An arginine stands out on one helix of this target, a nucleoside deoxyribosyltransferase from a viral metagenome. It offers a binder two kinds of chemistry: a positively charged tip and a long hydrocarbon stem to pack against. A methionine sits next to it, and the rest of the site mixes aromatic, aliphatic and charged side chains.

Target sequence: MYKTSKVYVAGCFDDYLEIRKIQQILIKHGYEISYDWTIRAEKTICDRMDGIALNRKSEILKEEALFDMNGVYKADFTLFIITKKDYVYRGTFCELGASIMRDTLRDKIGHTIILSNKDEDTYAKTLCFYHHPHIVHVNTIEDALSIFY

Starting design, a 94-residue minibinder: LDLDDFSPEERLKVELVKIRVKMGGFEDEDYGEGLDDEQIKEAAEFMRKNLDKFSPAARKVAEKFIENADKGNFDAVRNGDVFDKEELKEVIRS

The predicted pose of the binder on its target:
């Protein structure tokens, strides 16, 4: 019996529709999504339009941090979608660090993948962690799929 | 990443989620930077070209976007001031 590999797909909240499309592609190729944060992101974006939850922000943020990090922890592979030129990806980089450490503790180099635009100069490239030697860099979802064996 | 698999209505939603309705001190570093003026102009042209492919709800929001972009009301588009919040949410959730 073949065990289904789990993938966590990370990125900017504003990209949640793009992330959802990538998750659909992964599911079509036989992978499982470890945690689908895009459902929460849609709710959060809509709530933001209403100005809701500022007075309860701390408890919501605690749950989000727990669920997101558990999503990274449960995943066999983590795919980071870093395609916005001027975005800093601060929260996403916390997940990147966790993914690198997960790989180190599991002795499984190459399970942390960054998908980026070919030959694009981005803010993310200014951070040293983008360049960690255990990260695999790809430019297409097809190349990412080739790694998930 | 340019995902060619988006339908016209999905592409509309991608633009709408970038609108930054004021939230009085609620900021999240993973939300991105929203739309600049050139992105608003480009989105309006896309919407104009594809109006006939949108649902009635999506068309109504797209027409407000286009009208205000054509008038140069870029801050009002970017900040969501020209939109009905329930209309935006209806399209995004659809």

All structures and effects described here come from computation, and none was measured by experiment.

In the starting model, the binder's N-terminal loop and helix 1 lie along the target helix that carries Glu18 and Lys21. Binder helix 2 reaches the target's Phe13, Arg48 and Arg90, while helix 6 covers the target's Met49. Each round makes one substitution in the best design so far.

## Round 1: E29P

E29P, in binder helix 2, is predicted to leave binding about the same. Glu29 forms a salt bridge with target Arg90, whereas proline only packs against it. The salt bridge from binder Arg20 to target Asp14 also disappears, along with some contacts of binder Asp30. Neither charge pair seems essential, but nothing is gained overall and Glu29 stays.

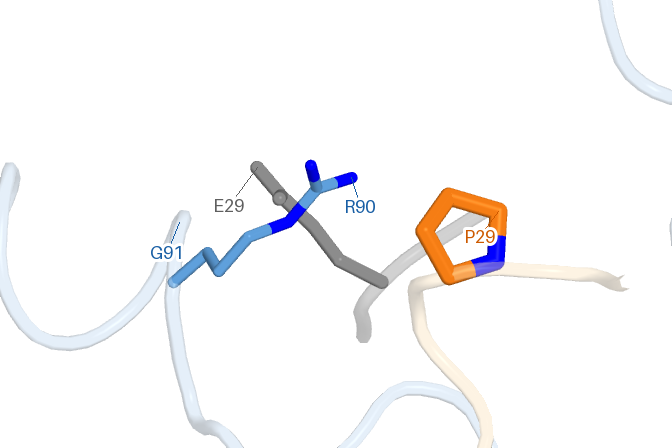
E29P beside target Arg90 and Gly91, with the old side chain in gray, the new one in orange and target residues in blue. Dashes in these pictures mark polar contacts in a single prediction; the description keeps to bonds found in a majority of the models.

## Round 2: G80I

The loop substitution G80I is computed to be neutral. Glycine makes no steady target contact, while isoleucine reaches target Met49, and binder Lys18 gains salt bridges with target Asp15 and Glu18. However, binder Val21 leaves that methionine and binder Asp30 loses contacts. The gains and losses may cancel, and Gly80 remains.

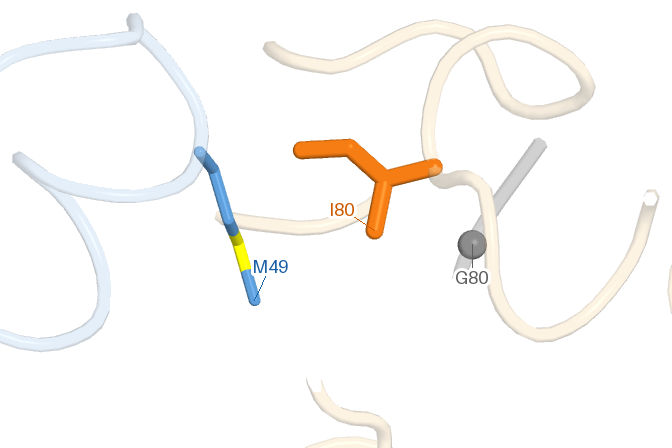
G80I with target Met49.

## Round 3: Y31F

Removing a hydroxyl from helix 2 with Y31F has no appreciable predicted effect. Either ring rests against target Phe13, Thr44 and Arg48, and the phenylalanine backbone adds hydrogen bonds to target Asp14 and Tyr87. The hydroxyl appears unnecessary for this packing, though with no improvement Tyr31 is retained.

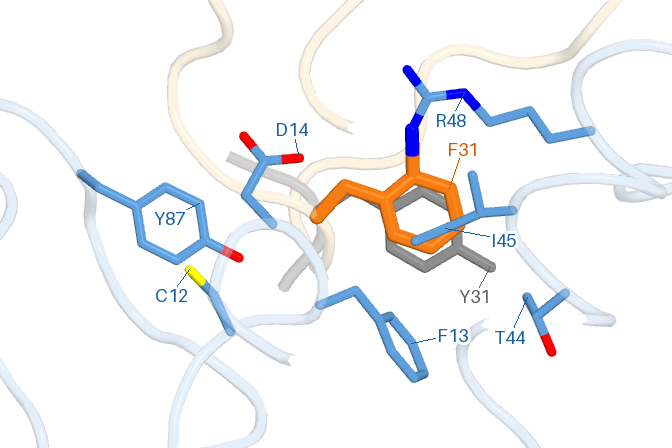
Y31F among target Phe13, Asp14, Thr44, Arg48 and Tyr87.

## Round 4: L1V

With L1V at the N-terminus, the design is predicted to bind about as well as before. Leucine touches target Ile22 and Leu115, and its backbone hydrogen-bonds to target Asn117. The shorter valine settles against target Glu18, Lys21 and Ile22. A chain end can plausibly find several equivalent resting places, and Leu1 stays.

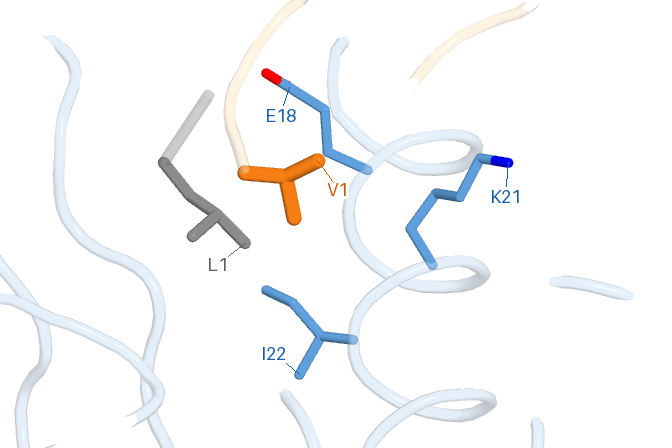
L1V near target Glu18, Lys21 and Ile22, with the old binder laid onto the new pose.

## Round 5: Y31Q

Y31Q replaces the helix 2 ring with a flexible amide, and predicted binding hardly moves. Of tyrosine's three packing partners, glutamine keeps only target Arg48. Binder Gly32 gains a backbone hydrogen bond to target Asp14, while binder Arg20 loses its salt bridge and binder Asp30 loses hydrogen bonds. The contacts do not explain why these losses cost so little. The substitution is set aside.

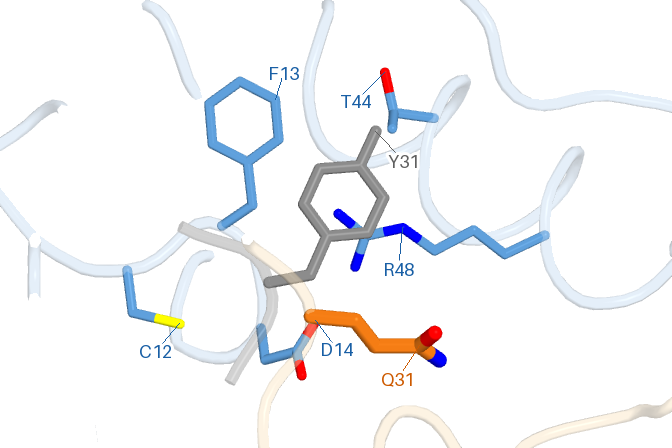
Y31Q with target Phe13, Asp14, Thr44 and Arg48.

## Round 6: E33Q

The predicted effect of E33Q, in the loop after helix 2, is negligible. Glu33 lies against target Tyr87 with its negative charge close to target Asp86. Glutamine keeps the packing and removes the like-charge pairing. Relieving that repulsion is apparently not enough by itself, so the starting design stands.

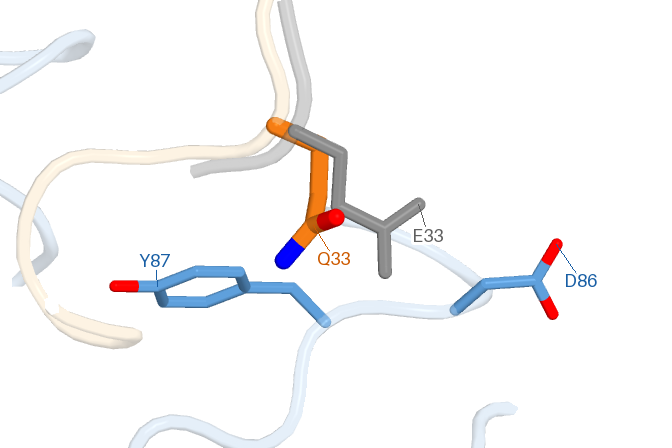
E33Q next to target Asp86 and Tyr87.

## Round 7: E86R

E86R reverses a charge on helix 6 and is computed to be neither favorable nor unfavorable. Binder Glu86 sits near the similarly charged target Asp50. Arginine could in principle pair with that aspartate, but it makes no steady target contact and is not kept. Opposite charges do not guarantee a salt bridge.

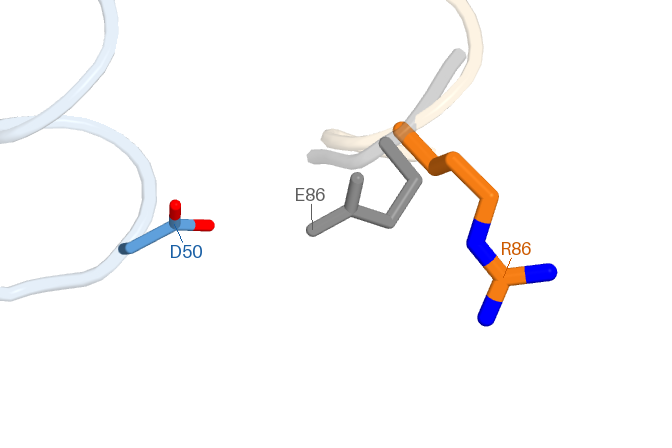
E86R and target Asp50.

## Round 8: E10N

E10N, in helix 1, is predicted to diminish binding. Glu10 forms a salt bridge with target Lys21, which the shorter, uncharged asparagine cannot reproduce. The variant cannot be placed on the target with confidence, so its contacts are unknown. A reasonable inference is that the salt bridge helps position this end of the binder, and Glu10 is retained.

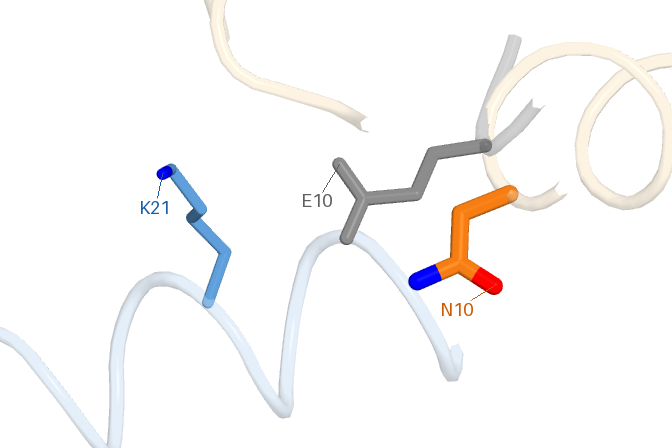
E10N with target Lys21.

## Round 9: D36S

Predicted binding is essentially unchanged by the loop substitution D36S. Neither aspartate nor serine makes steady contact with the target, which probably accounts for the indifference. Binder Asp30 loses its hold on target Gly91 at no evident cost, and Asp36 stays.

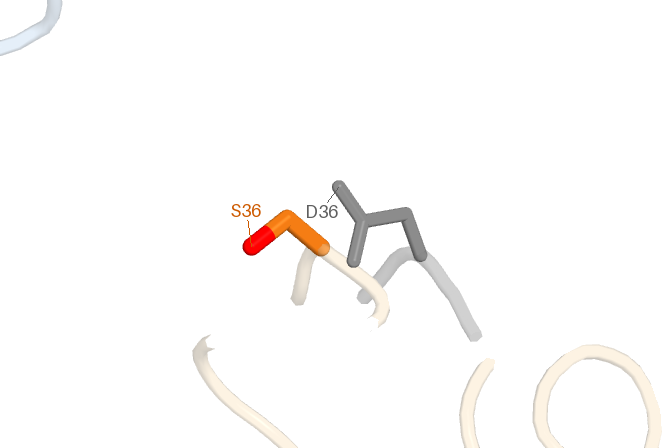
D36S, with no target residue close enough to be drawn.

## Round 10: L1M

L1M puts a longer, more flexible side chain at the N-terminus, with a neutral computed result. Methionine keeps leucine's contact with target Ile22 and trades target Leu115 and Asn117 for Glu18. Binder Asp30 also comes to rest on target Tyr87. Position 1 seems to accept several hydrophobic shapes, and leucine remains.

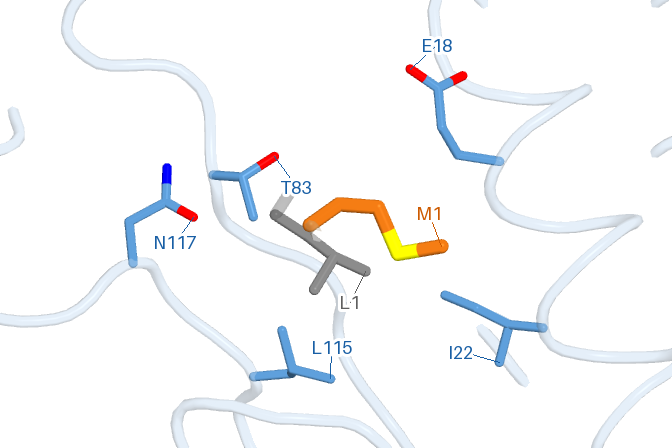
L1M among target Glu18, Ile22, Leu115 and Asn117.

## Round 11: Y31D

A design carrying Y31D, a short acid in helix 2, is predicted to bind about equally well. The ring's packing against target Phe13, Thr44 and Arg48 is gone, and aspartate only grazes target Tyr87. Binder Asp30 loses contacts too, although binder Lys18 is no longer close to the like charge of target Lys84. That relief might offset some of the loss, but the contacts give no clear explanation. Tyr31 stays.

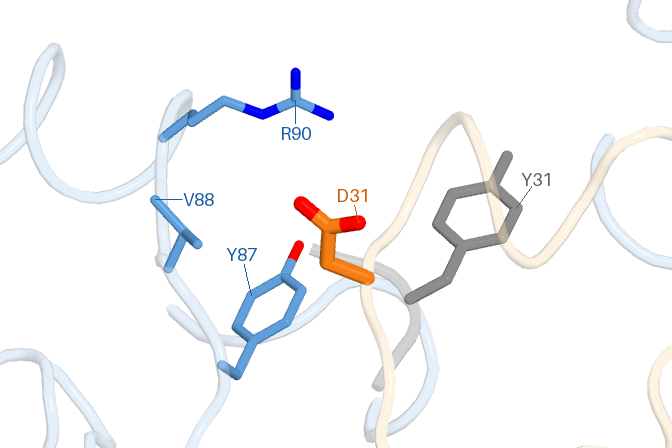
Y31D near target Tyr87, Val88 and Arg90, with the old binder superposed on the new pose.

## Round 12: V21F

Enlarging a side chain in the loop after helix 1 with V21F makes little difference to predicted binding. Valine and phenylalanine both lean on target Met49, while binder Asp30 loses its contacts with target Gly91 and Thr92. The extra hydrophobic bulk finds no new partner and is not carried forward.

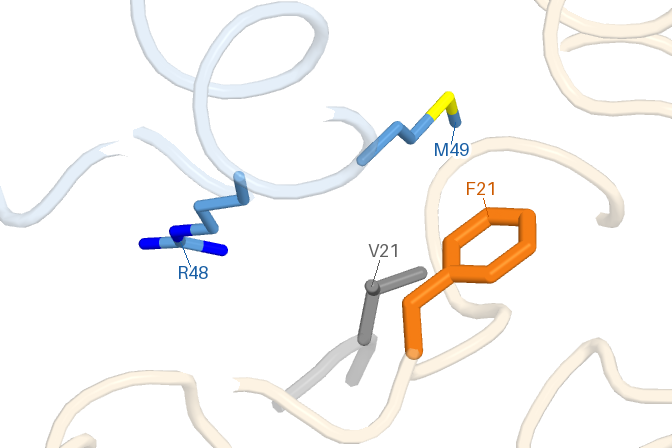
V21F beside target Arg48 and Met49.

## Round 13: K18H

K18H, in helix 1, is computed to have no net effect. Lys18 sits near the positive charge of target Lys84. Histidine avoids this and hydrogen-bonds to the target's Asp15, Glu18 and Asp14 backbone, and the backbone of binder Asp5 gains a bond to target Lys21. Binder Asp30 again parts from target Gly91 and Thr92, perhaps offsetting these gains. Lys18 remains.

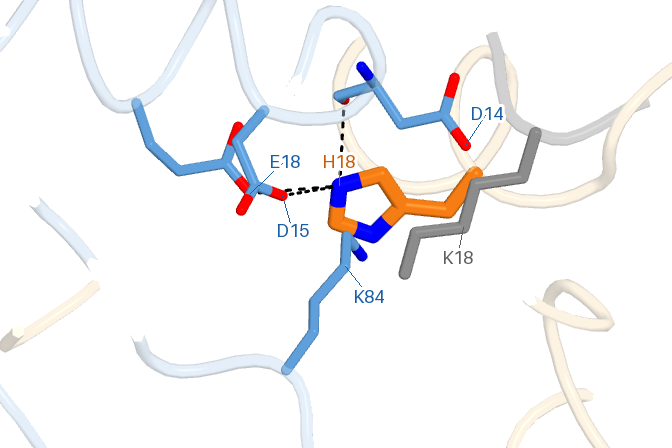
K18H with target Asp14, Asp15, Glu18 and Lys84.

## Round 14: R93I

For R93I, on helix 6, the predicted effect is neutral. Arginine touches target Cys46, and isoleucine keeps that contact while adding target Glu42. Meanwhile, binder Ile92 slips off target Met49 and binder Asp30 off target Gly91. The positive charge appears dispensable here, but the exchange brings no advantage and is dropped.

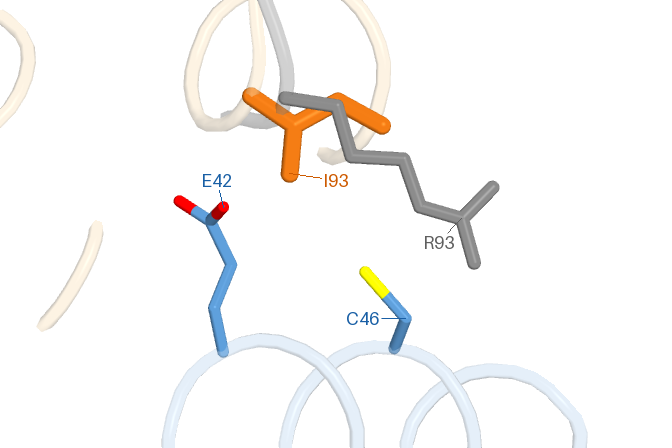
R93I near target Glu42 and Cys46.

## Round 15: E33P

E33P, in the loop after helix 2, is predicted to boost binding. Proline removes the negative charge near target Asp86, keeps the contact with target Tyr87 and adds packing against target Lys84. Nearby, binder Tyr31 gains a backbone-to-backbone hydrogen bond with target Phe13, while binder Asp30 loses a hydrogen bond to target Gly91.

Recall that E33Q also removes the charge, without benefit. The improvement therefore more likely comes from proline's ring, which supplies a compact nonpolar surface and restricts the backbone, possibly holding the loop in a suitable shape. This variant becomes the best design so far.

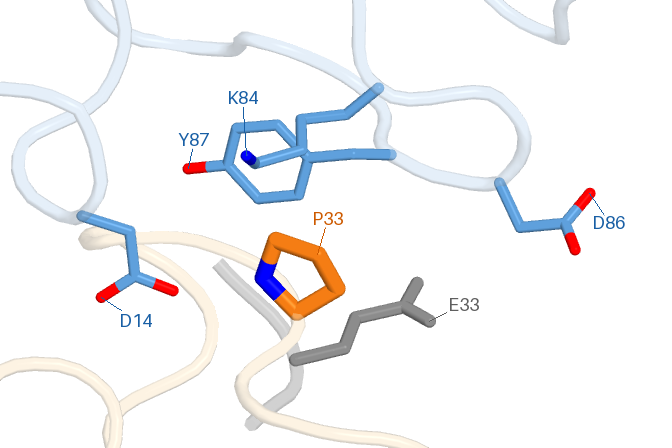
E33P among target Asp14, Lys84, Asp86 and Tyr87.

## Round 16: V21K

V21K, made in the loop after helix 1 of the Pro33 design, is computed to be strongly favorable. Valine's packing against target Met49 gives way to a hydrogen bond from the backbone of binder Lys21 to target Arg48. Binder Lys85 recovers a contact with target Met49, while binder Val14 and Arg93 lose theirs with target Leu17 and Cys46, respectively.

The new lysine forms no salt bridge with the target, and the contacts do not fully explain so large a gain. It may let the loop adopt a shape that the hydrophobic valine and phenylalanine do not favor, although phenylalanine is tested only without Pro33. The best design so far now carries both E33P and V21K.

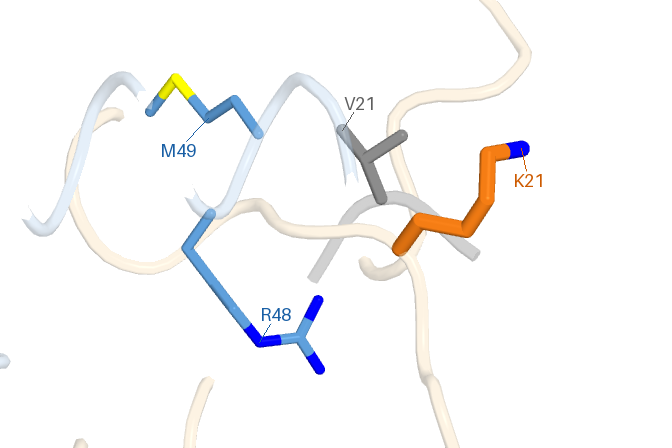
V21K beside target Arg48 and Met49.

## Round 17: Q39E

Adding a negative charge to helix 3 with Q39E leaves predicted binding where it is. Neither glutamine nor glutamate steadily touches the target, so the charge probably lies too far from the interface to matter. Gln39 stays.

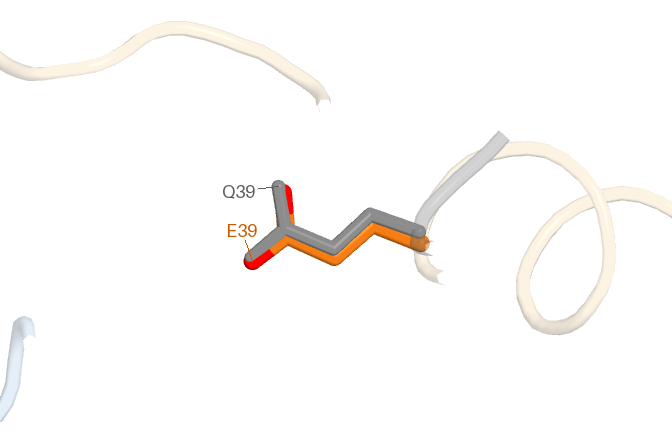
Q39E, with no target residue near enough to be shown.

## Round 18: Y31F

Y31F, now in the company of binder Lys21 and Pro33, is predicted to bind no better and no worse than the best design so far. Phenylalanine preserves tyrosine's backbone hydrogen bonds with target Phe13 and Asp14 and its packing against target Phe13, Thr44 and Arg48. It also reaches target Ile45 and Leu54, and binder Leu1 picks up target Ile81. As in round 3, added contacts bring no computed advantage, and tyrosine is kept.

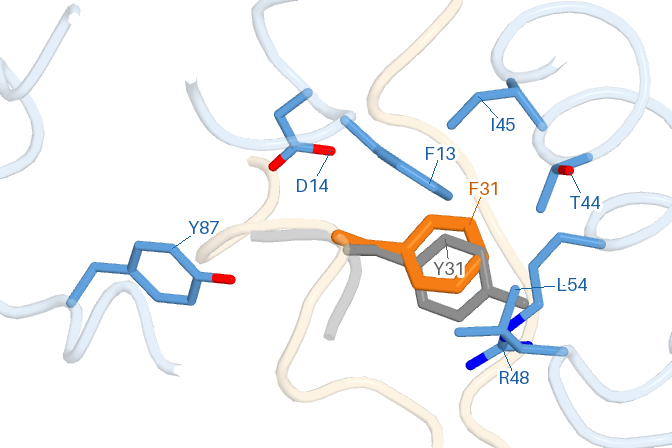
Y31F among target Phe13, Asp14, Thr44, Ile45, Arg48 and Leu54.

## What the target wants

The best design overall carries V21K and E33P. It is predicted to bind far better than the starting design, and its interface is modelled with confidence.

Final sequence: LDLDDFSPEERLKVELVKIRKKMGGFEDEDYGPGLDDEQIKEAAEFMRKNLDKFSPAARKVAEKFIENADKGNFDAVRNGDVFDKEELKEVIRS

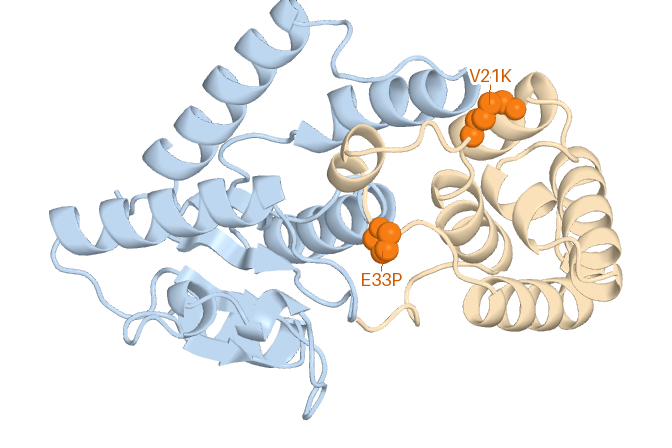
The whole final complex, with the target in pale blue, the binder in pale orange and the side chains introduced by V21K and E33P as orange spheres.

The predictions favor particular residues in the two loops flanking binder helix 2. At position 21 they favor lysine over valine, with the backbone bonded to target Arg48. At position 33 they favor proline against target Lys84 and Tyr87, where simply neutralizing the charge is insufficient. They also favor keeping glutamate at binder position 10, opposite target Lys21, and avoiding a short neutral replacement such as asparagine.

The rest of the modelled interface combines nonpolar packing with charge pairs. Binder Lys85, Leu88 and Ile92 gather around target Met49, and binder Arg20, Asp28, Asp30 and Lys89 pair with target Asp14, Arg48, Arg90 and Asp50, respectively. Binder Tyr31 looks central, yet its position tolerates aromatic, amide and acidic side chains, and position 1 accepts each hydrophobic residue tried. The predictions give little reason to alter residues away from the target, or to add bulk, reverse a charge or collect extra contacts for their own sake.